# Fitting an antibody to a surface of mixed chemistry

How do you cover oily side chains when charged ones sit among them? That was the problem posed by this largely helical site on a CHC2-type zinc finger protein from Flavobacterium. Aliphatic and aromatic groups lay alongside glutamate, lysine and arginine, and burying a charge without a partner is costly.

The target sequence: MEISVIKQNLPLVNVLQHYNLKEDKNNMLRCPFHDDSTASLQVSFSQNKYKCHACDKKGDVIQFVQDYEKYKRFSWFV

The starting antibody Fv: VH: QVQLQESGAEVMKPGASVKISCKATGYTDTSGLMEWVKQRPGHGLEWIGEIHMVFGLAYYNEKFKGKATFTADTSSNTAYMQLSSLTSEDSAVYYCARDDYGITYWGQGTTLTVSS VL: DIELTQSPATLSVTPGDSVSLSCRASQSAGEGLHWYQQKSHESPRLLIKYASKTASGIPSRFSGSGSGTDFTLSINSVETEDFGMYFCQQLDSLPMTFGGGTKLEIK

A model of the two together, with the target as the first chain:
């Protein structure tokens, strides 16, 4: 599988806002990609990247959109 | 109720390019993704890829990278697929489809015939 | 890529028979597998989503089961309108892939 990227300036902060996700003042939030009771997903707006320290999901903003859309696809199931 | 209306059938010569449109109407939820699927006679269904209608991000099956290009016009709720450098292998029916907890809505299909 | 293998390729039955169609994945697709029916000159029709959930408006004679690598579509008491092609699709990982199909035909 390849994710072809049309080169765009898509800030992760805008993606989080679109998904109604809000980081705390330490740039951490509850990870949507696993059953997370604490803020374990770290975002870097300067690098436009994320990493969950609990489930090891990580990547750039394009990967975040892909991961989140998969999460949405299966969230109804749960 | 979402309905997907694709552009009409096309007859093209080898080497040309074509742009197929898919307009969603009866819209209830922006949800993210429009899927594109190819079906040749006697062949199965092949996933070409998908485009996020809000962010404009396109994800392609490696098999179609360089062949297909997706764009979207959010204001008209229309997705586009351009196929380039057409060959007879591109003759097929092309579907757009919308994911609403499963690919639930399919366009009527656009028949492309590439002939010399 | 997750390869989906459908069997049998063709299934010849008499109306009223009950049948099972198989879809096997080359690696686990979890429950991220859909079943479609396609009749000649029509768009695919979603029958079963997420392995076992019947799509809206689908007759109760259709059911799905399985998870991981082995999936089954069951049709209890086949009706004449059920003849056509059946495809499975996995959406667990990209690229999404489809099985090669099972043709259900009248014996």
């Amino acid at each position: 599988m390849e994710i072809s990227v049309i080169k765009q300036n898509l800030p992760l902060v805008n993606v989080l806002q679109h998904y109604n996700l809000k980081e705390d003042k330490n740039n951490m939030l509850r990870c949507p990609f696993h059953d997370d009771s604490t803020a374990s997903l770290q975002v870097s707006f300067s690098q436009n990247k994320y990493k969950c320290h609990a489930c090891d999901k990580k990547g750039d903003v394009i990967q975040f959109v892909q991961d989140y859309e998969k999460y949405k696809r299966f969230s109804w199931f749960v | 109720q979402v309905q997907l209306q694709e552009s009409g059938a096309e007859v093209m010569k080898p080497g040309a390019s074509v742009k197929i449109s898919c307009k969603a109407t009866g819209y209830t939820d922006t949800s993210g993704l429009m899927e594109w699927v190819k079906q040749r006679p006697g062949h199965g269904l092949e996933w070409i890829g998908e485009i996020h209608m809000v962010f404009g991000l396109a994800y392609y099956n490696e098999k179609f990278k360089g062949k297909a290009t997706f764009t979207a016009d959010t204001s008209s709720n229309t997705a586009y697929m351009q196929l380039s450098s057409l060959t007879s292998e591109d003759s097929a029916v092309y579907y757009c489809a919308r994911d609403d907890y499963g690919i639930t809505y399919w366009g009527q299909g656009t028949t492309l015939t590439v002939s010399s | 890529d997750i390869e989906l293998t459908q069997s049998p390729a063709t299934l010849s039955v008499t109306p009223g028979d009950s049948v099972s169609l198989s879809c096997r994945a080359s690696q686990s697709a979890g429950e991220g597998l859909h079943w479609y029916q396609q009749k000649s000159h029509e768009s695919p029709r979603l029958l079963i989503k997420y392995a076992s959930k019947t799509a809206s408006g689908i007759p109760s004679r259709f059911s799905g089961s399985g998870s991981g690598t082995d999936f089954t579509l069951s049709i209890n008491s086949v009706e004449t309108e059920d003849f056509g092609m059946y495809f499975c699709q996995q959406l667990d990982s990209l690229p999404m892939t489809f099985g090669g199909g099972t043709k259900l035909e009248i014996k």

Every complex was a model, and every binding outcome a prediction drawn from it rather than a measurement. I'll mark antibody residues HC or LC, for heavy or light chain, numbered sequentially along each; unmarked residues belong to the target. Each variant was built on the best design so far, the parent sequence, and compared with it.

## LC D92L/P95I

With LC D92L/P95I, predicted binding was about the same. LC D92 had hydrogen-bonded to K70 through its backbone, whereas leucine rested against F74. LC I95 lost proline's contact with M1, and HC E50 traded its R73 salt bridge for a hydrogen bond to Q66. Gains and losses may have cancelled, and the parent sequence stayed.

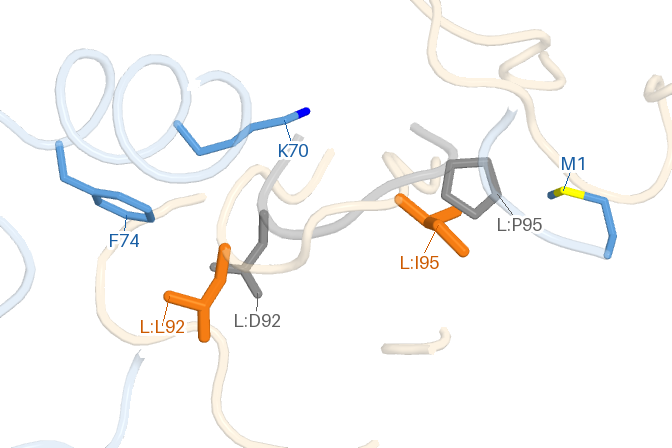
LC D92L/P95I near M1, K70 and F74, with old side chains gray, new ones orange and target residues blue. Each close-up shows one of several predicted models, with close polar atoms joined by dashes; only those that persist from model to model count as bonds in the text.

## HC F55Y/G56D

HC F55Y/G56D made predicted binding far weaker. HC F55 had nestled among L10, V15, H18, Y19 and V65, while HC G56 grazed I6. The variant could not be placed reliably, so we have no new contacts to read. Perhaps a hydroxyl or a carboxylate was unwelcome beside that mostly nonpolar patch.

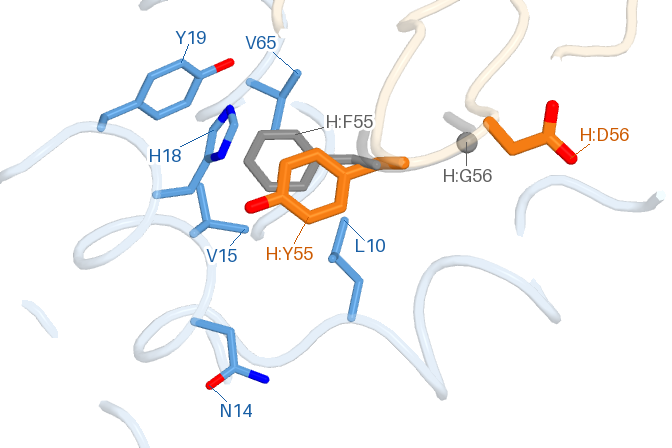
HC F55Y/G56D with L10, V15, H18, Y19 and V65.

## HC G56L and LC D92E

HC G56L with LC D92E gave stronger predicted binding and became the parent sequence. LC E92 kept the backbone hydrogen bond to K70 and added a salt bridge, plausibly because glutamate reaches one carbon farther. HC L56 made no lasting contact, though the HC T30 backbone gained a hydrogen bond to K72. The salt bridge is an attractive explanation, but neither replacement was tested alone.

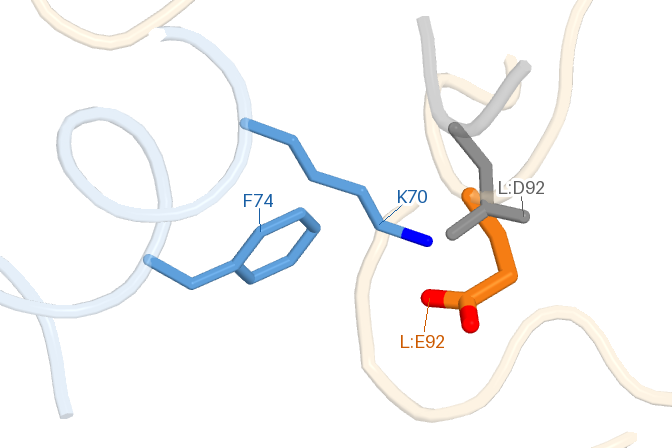
LC D92E with K70 and F74.

## HC V54P and LC G32Y

Predicted binding weakened with HC V54P and LC G32Y. Proline lay against H18 as valine had, and LC Y32 packed against F74, which glycine had only brushed. These contacts don't explain the decline; altered loop flexibility is one possibility.

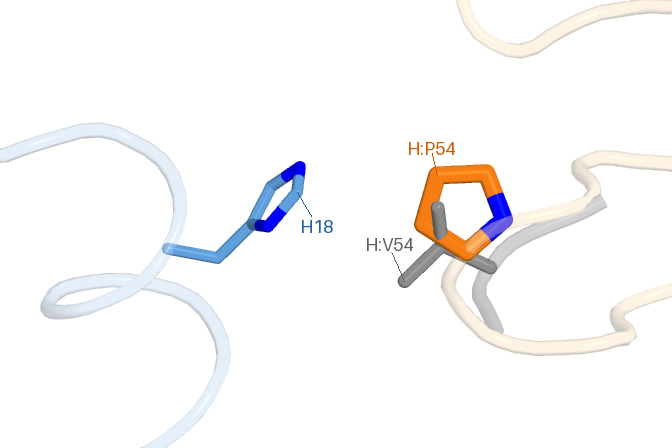
HC V54P beside H18.

## HC L33I/L57Q/D99W and LC L94Q

The variant HC L33I/L57Q/D99W with LC L94Q was predicted to bind more weakly. HC I33 still touched E69, and LC Q94 gained contact with M1 and a hydrogen bond to Q66. But HC Q57 kept only I62 from leucine's hydrophobic neighbours L10, I62 and V65, and HC W99 could not replace aspartate's salt bridge to R73. Those losses may have outweighed the gains.

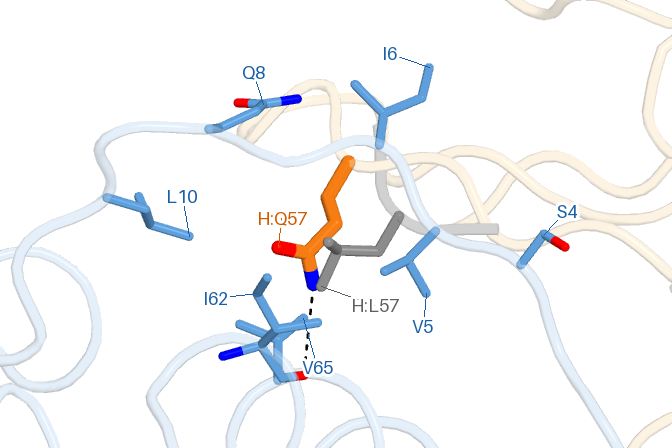
HC L57Q with L10, I62 and V65.

## HC L33T/L57P/A58Y/Y101Q

HC L33T/L57P/A58Y/Y101Q weakened predicted binding, and the pose moved. HC Y58 reached I3 and I6 and hydrogen-bonded to the M1 and I3 backbone. Meanwhile HC P57 lost L10, and HC T33 and HC Q101 loosened their hold on E69 and W76, respectively. HC D29 paired with K72 but also approached the like-charged E69. The new contacts apparently could not compensate.

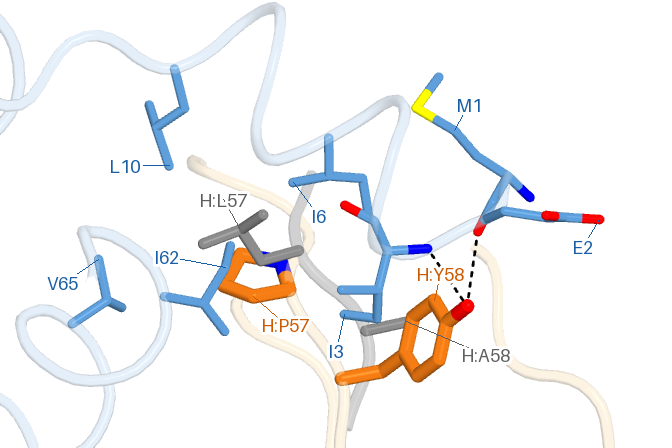
HC L57P/A58Y with M1, I3, I6, L10, I62 and V65.

## HC Y59R/D99N

For HC Y59R/D99N, predicted binding was weaker. HC Y59 had lain against I3, I62 and Q66 and hydrogen-bonded to the I62 backbone; arginine touched just M1 and Q66. Neutral HC N99 gave up the R73 salt bridge. Both replacements of HC D99 thus accompanied weaker predictions, suggesting that its charge helped, though other changes came along each time.

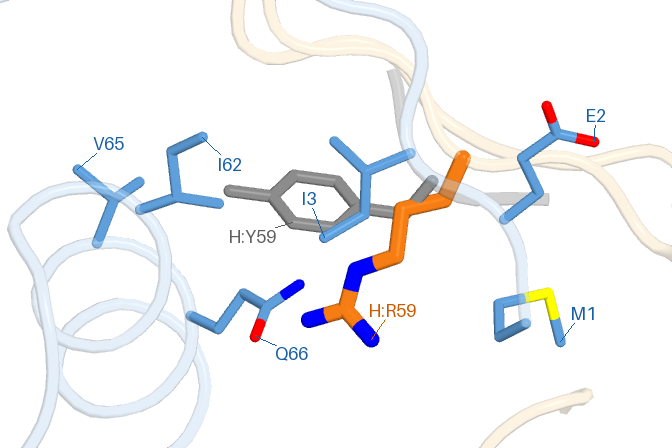
HC Y59R with M1, I3, I62 and Q66.

## HC Y101K and LC G32N/Y50K/K53E

HC Y101K with LC G32N/Y50K/K53E left predicted binding essentially unchanged, so the parent sequence remained. LC K50 kept F74 but lost tyrosine's contact with F77 and its hydrogen bond to the R73 backbone. HC K101 only skimmed W76. However, LC E53 still touched F77, LC N32 settled against F74, and HC D29 paired with K72, perhaps making up the difference.

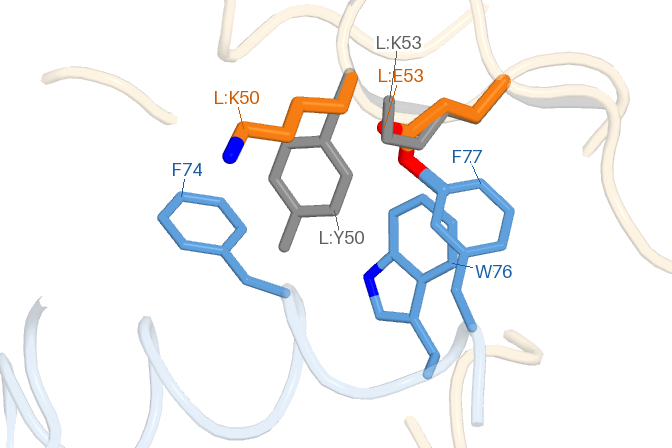
LC Y50K/K53E with F74, W76 and F77, the old binder laid onto the new pose.

## HC G32D/L33M/F55R and LC Y50R

Predicted binding fell sharply with HC G32D/L33M/F55R and LC Y50R, and no trustworthy pose emerged. Judging from the parent sequence, HC R55 would bring a charge into the nonpolar patch, and HC D32 would sit near the acidic E69. Either could be costly, but the four replacements can't be separated.

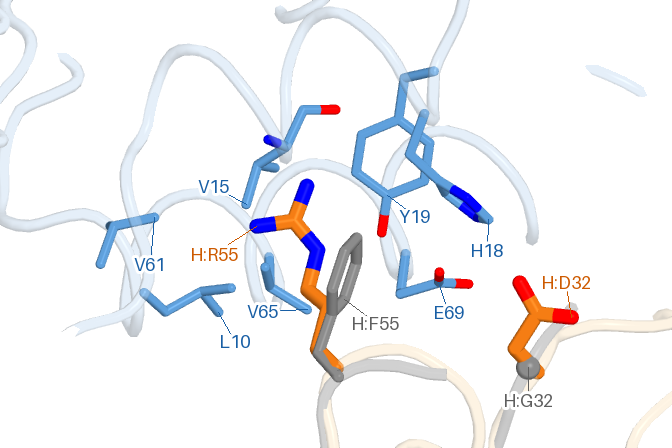
HC F55R/G32D with L10, V15, Y19, V65 and E69, the variant laid onto the earlier design's pose.

## HC L33F/F55G/Y101W and LC Y50I

HC L33F/F55G/Y101W with LC Y50I had much weaker predicted binding. Glycine at HC 55 abandoned the patch that phenylalanine had covered, and LC I50 lost F77 and the bond to the R73 backbone. HC F33 added V65, while HC W101 moved from W76 to Y71, K72, S75 and V78. Extra aromatic surface elsewhere seemed a poor substitute for the rings removed.

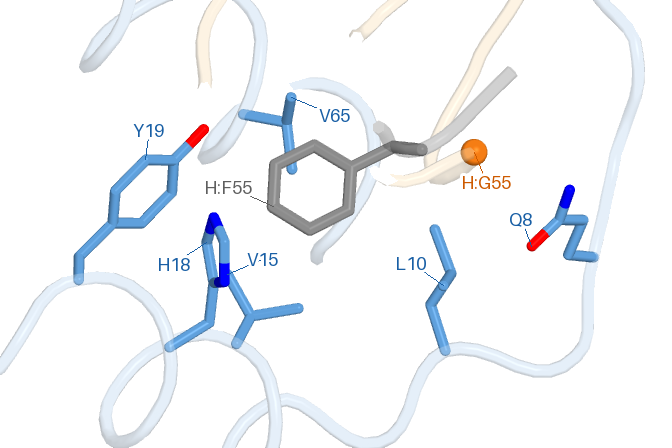
HC F55G with L10, V15, H18, Y19 and V65.

## HC S31Q/F55V

With HC S31Q/F55V, the model predicted weaker binding. HC Q31 lost serine's faint contacts with E69 and K72. HC V55 reached H18 and V65 but no longer L10, V15 or Y19. Valine was hydrophobic but probably too small, despite new contacts from neighbouring residues to I6.

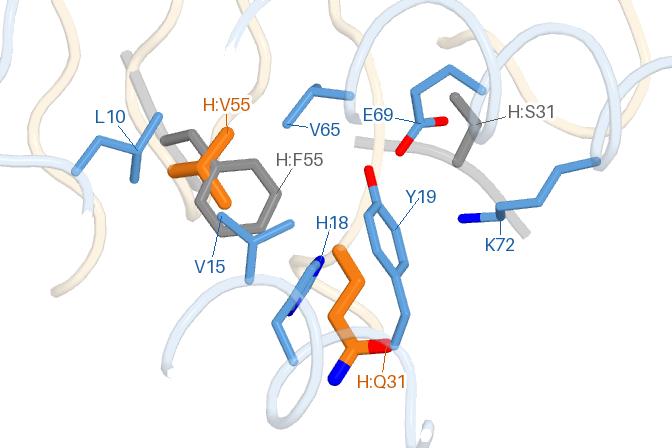
HC F55V/S31Q with L10, V15, H18, Y19, V65, E69 and K72.

## HC Y101K and LC E31Y

Predicted binding grew stronger with HC Y101K and LC E31Y, and both were carried forward. In a shifted pose, HC K101 lay against W76 as tyrosine had; lysine's hydrocarbon stem can suit an indole ring. LC Y31 reached F77, where glutamate had made no stable contact. That added aromatic packing may have helped, although the pair was not separated.

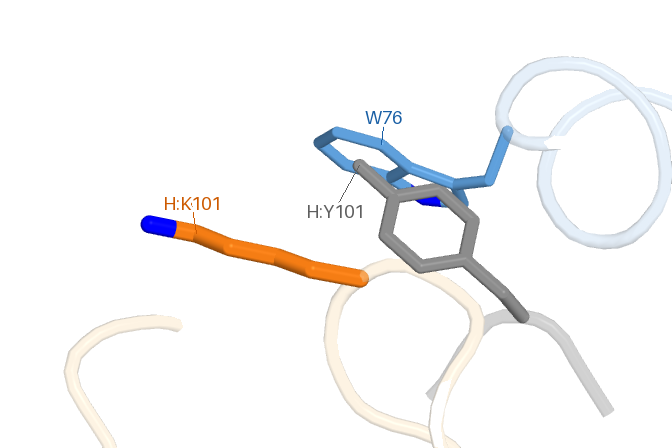
HC Y101K beside W76, the old binder laid onto the new pose.

## HC I103N/T104V and LC L91I/M96F

HC I103N/T104V with LC L91I/M96F strengthened predicted binding again, giving a new parent sequence. LC I91 kept leucine's contacts with R73 and F74 and added a backbone hydrogen bond to R73. LC F96 took over methionine's contact with R73, and aromatic rings often suit arginine. Neither HC position had steady target contact before or after, so any contribution was presumably indirect. Notice that the gain came despite losing the HC E50 salt bridge to R73 and the HC Y59 hydrogen bond to I62.

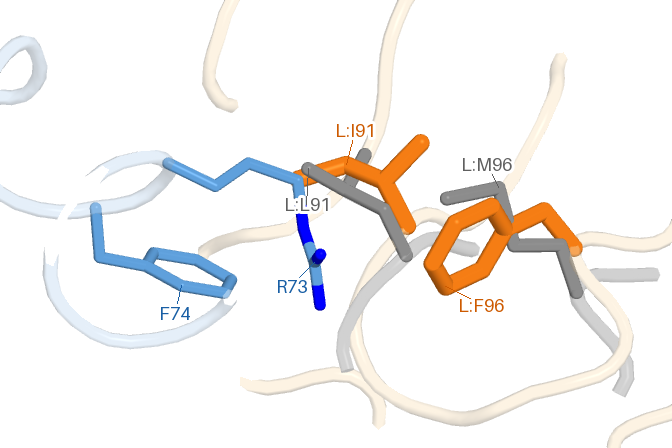
LC L91I/M96F with R73 and F74.

## HC H52R and LC I91W

HC H52R with LC I91W was far weaker in predicted binding. HC R52 turned histidine's hydrogen bond to E69 into a salt bridge, but also brought positive charge near R73. LC W91 kept its backbone hydrogen bond while losing the packing against R73 and F74, and the pose shifted. Repulsion and excess bulk may both have contributed.

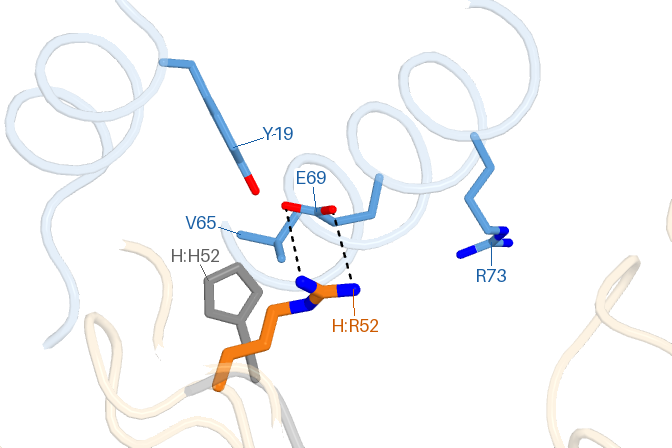
HC H52R with Y19, V65, E69 and R73.

## HC F55I/G102I and LC Y50L/F96L

A large drop in predicted binding followed HC F55I/G102I with LC Y50L/F96L. HC I55 covered most of the old patch but missed V15, and HC I102 lost glycine's slight touch on W76. LC L50 held only F74, giving up R73, W76 and F77, while LC L96 hardly reached R73. These aliphatic groups apparently covered less than the rings had.

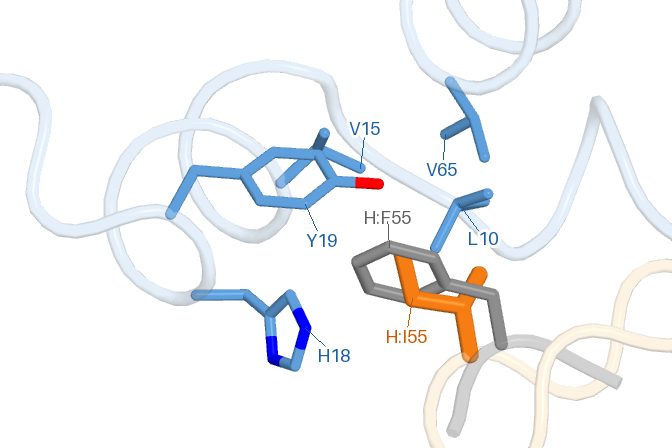
HC F55I with L10, V15, H18, Y19 and V65.

## LC Y31W/Y50W

LC Y31W/Y50W left predicted binding much weaker. LC W31 lost F77. LC W50 still lay against R73, F74 and F77, but lacked tyrosine's contact with W76 and its hydrogen bond to the R73 backbone. The pose moved, and LC I91 let go of R73. Shape seemed to matter beyond aromatic character.

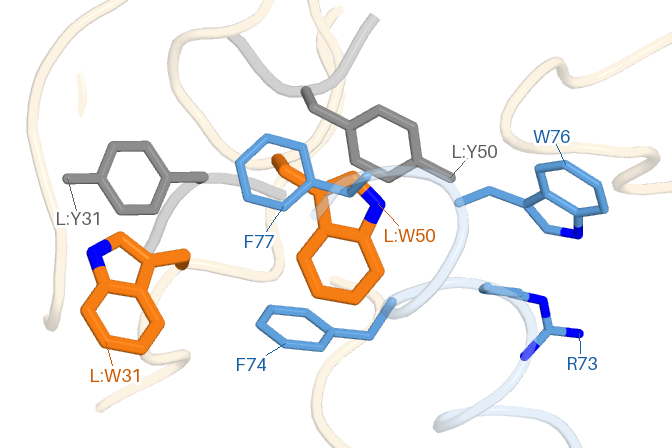
LC Y31W/Y50W with R73, F74, W76 and F77.

## What the predictions favored

The best design carried HC G56L/Y101K/I103N/T104V and LC E31Y/L91I/D92E/M96F. Its modelled interface was confident, and its predicted binding far stronger than at the start.

Its sequence: VH: QVQLQESGAEVMKPGASVKISCKATGYTDTSGLMEWVKQRPGHGLEWIGEIHMVFLLAYYNEKFKGKATFTADTSSNTAYMQLSSLTSEDSAVYYCARDDKGNVYWGQGTTLTVSS VL: DIELTQSPATLSVTPGDSVSLSCRASQSAGYGLHWYQQKSHESPRLLIKYASKTASGIPSRFSGSGSGTDFTLSINSVETEDFGMYFCQQIESLPFTFGGGTKLEIK

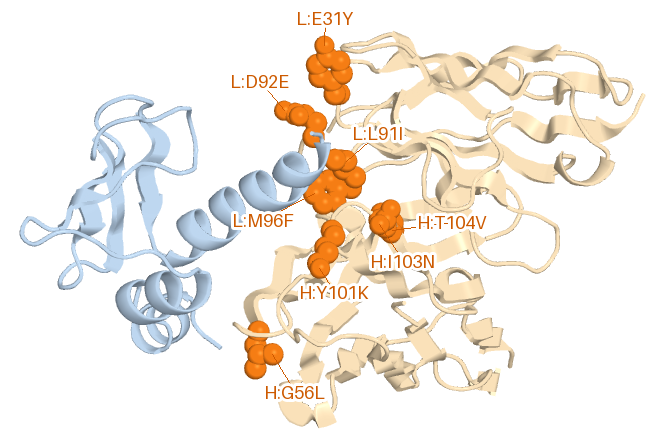
The whole final complex, target pale blue and binder pale orange, with side chains that differ from the start as orange spheres.

So what did this target want? Since replacements always came in groups, the answers are inferences. On the patch around L10, V15, Y19 and V65, the predictions favored phenylalanine at HC 55 and leucine at HC 57; every variant changing either fared worse. Across F74, W76 and F77, they favored tyrosines at LC 31 and LC 50, with lysine accommodated at HC 101. Lysine at LC 50 was also tolerated in one combination.

Among the charges, they favored glutamate at LC 92 for K70, histidine at HC 52 and leucine at HC 33 for E69, and isoleucine at LC 91 and phenylalanine at LC 96 against R73, with aspartate retained at HC 99.

The predictions argued against shrinking HC 55 or making it polar, against adding positive charge beside R73, and against assuming that tryptophan would fit better because it was bigger.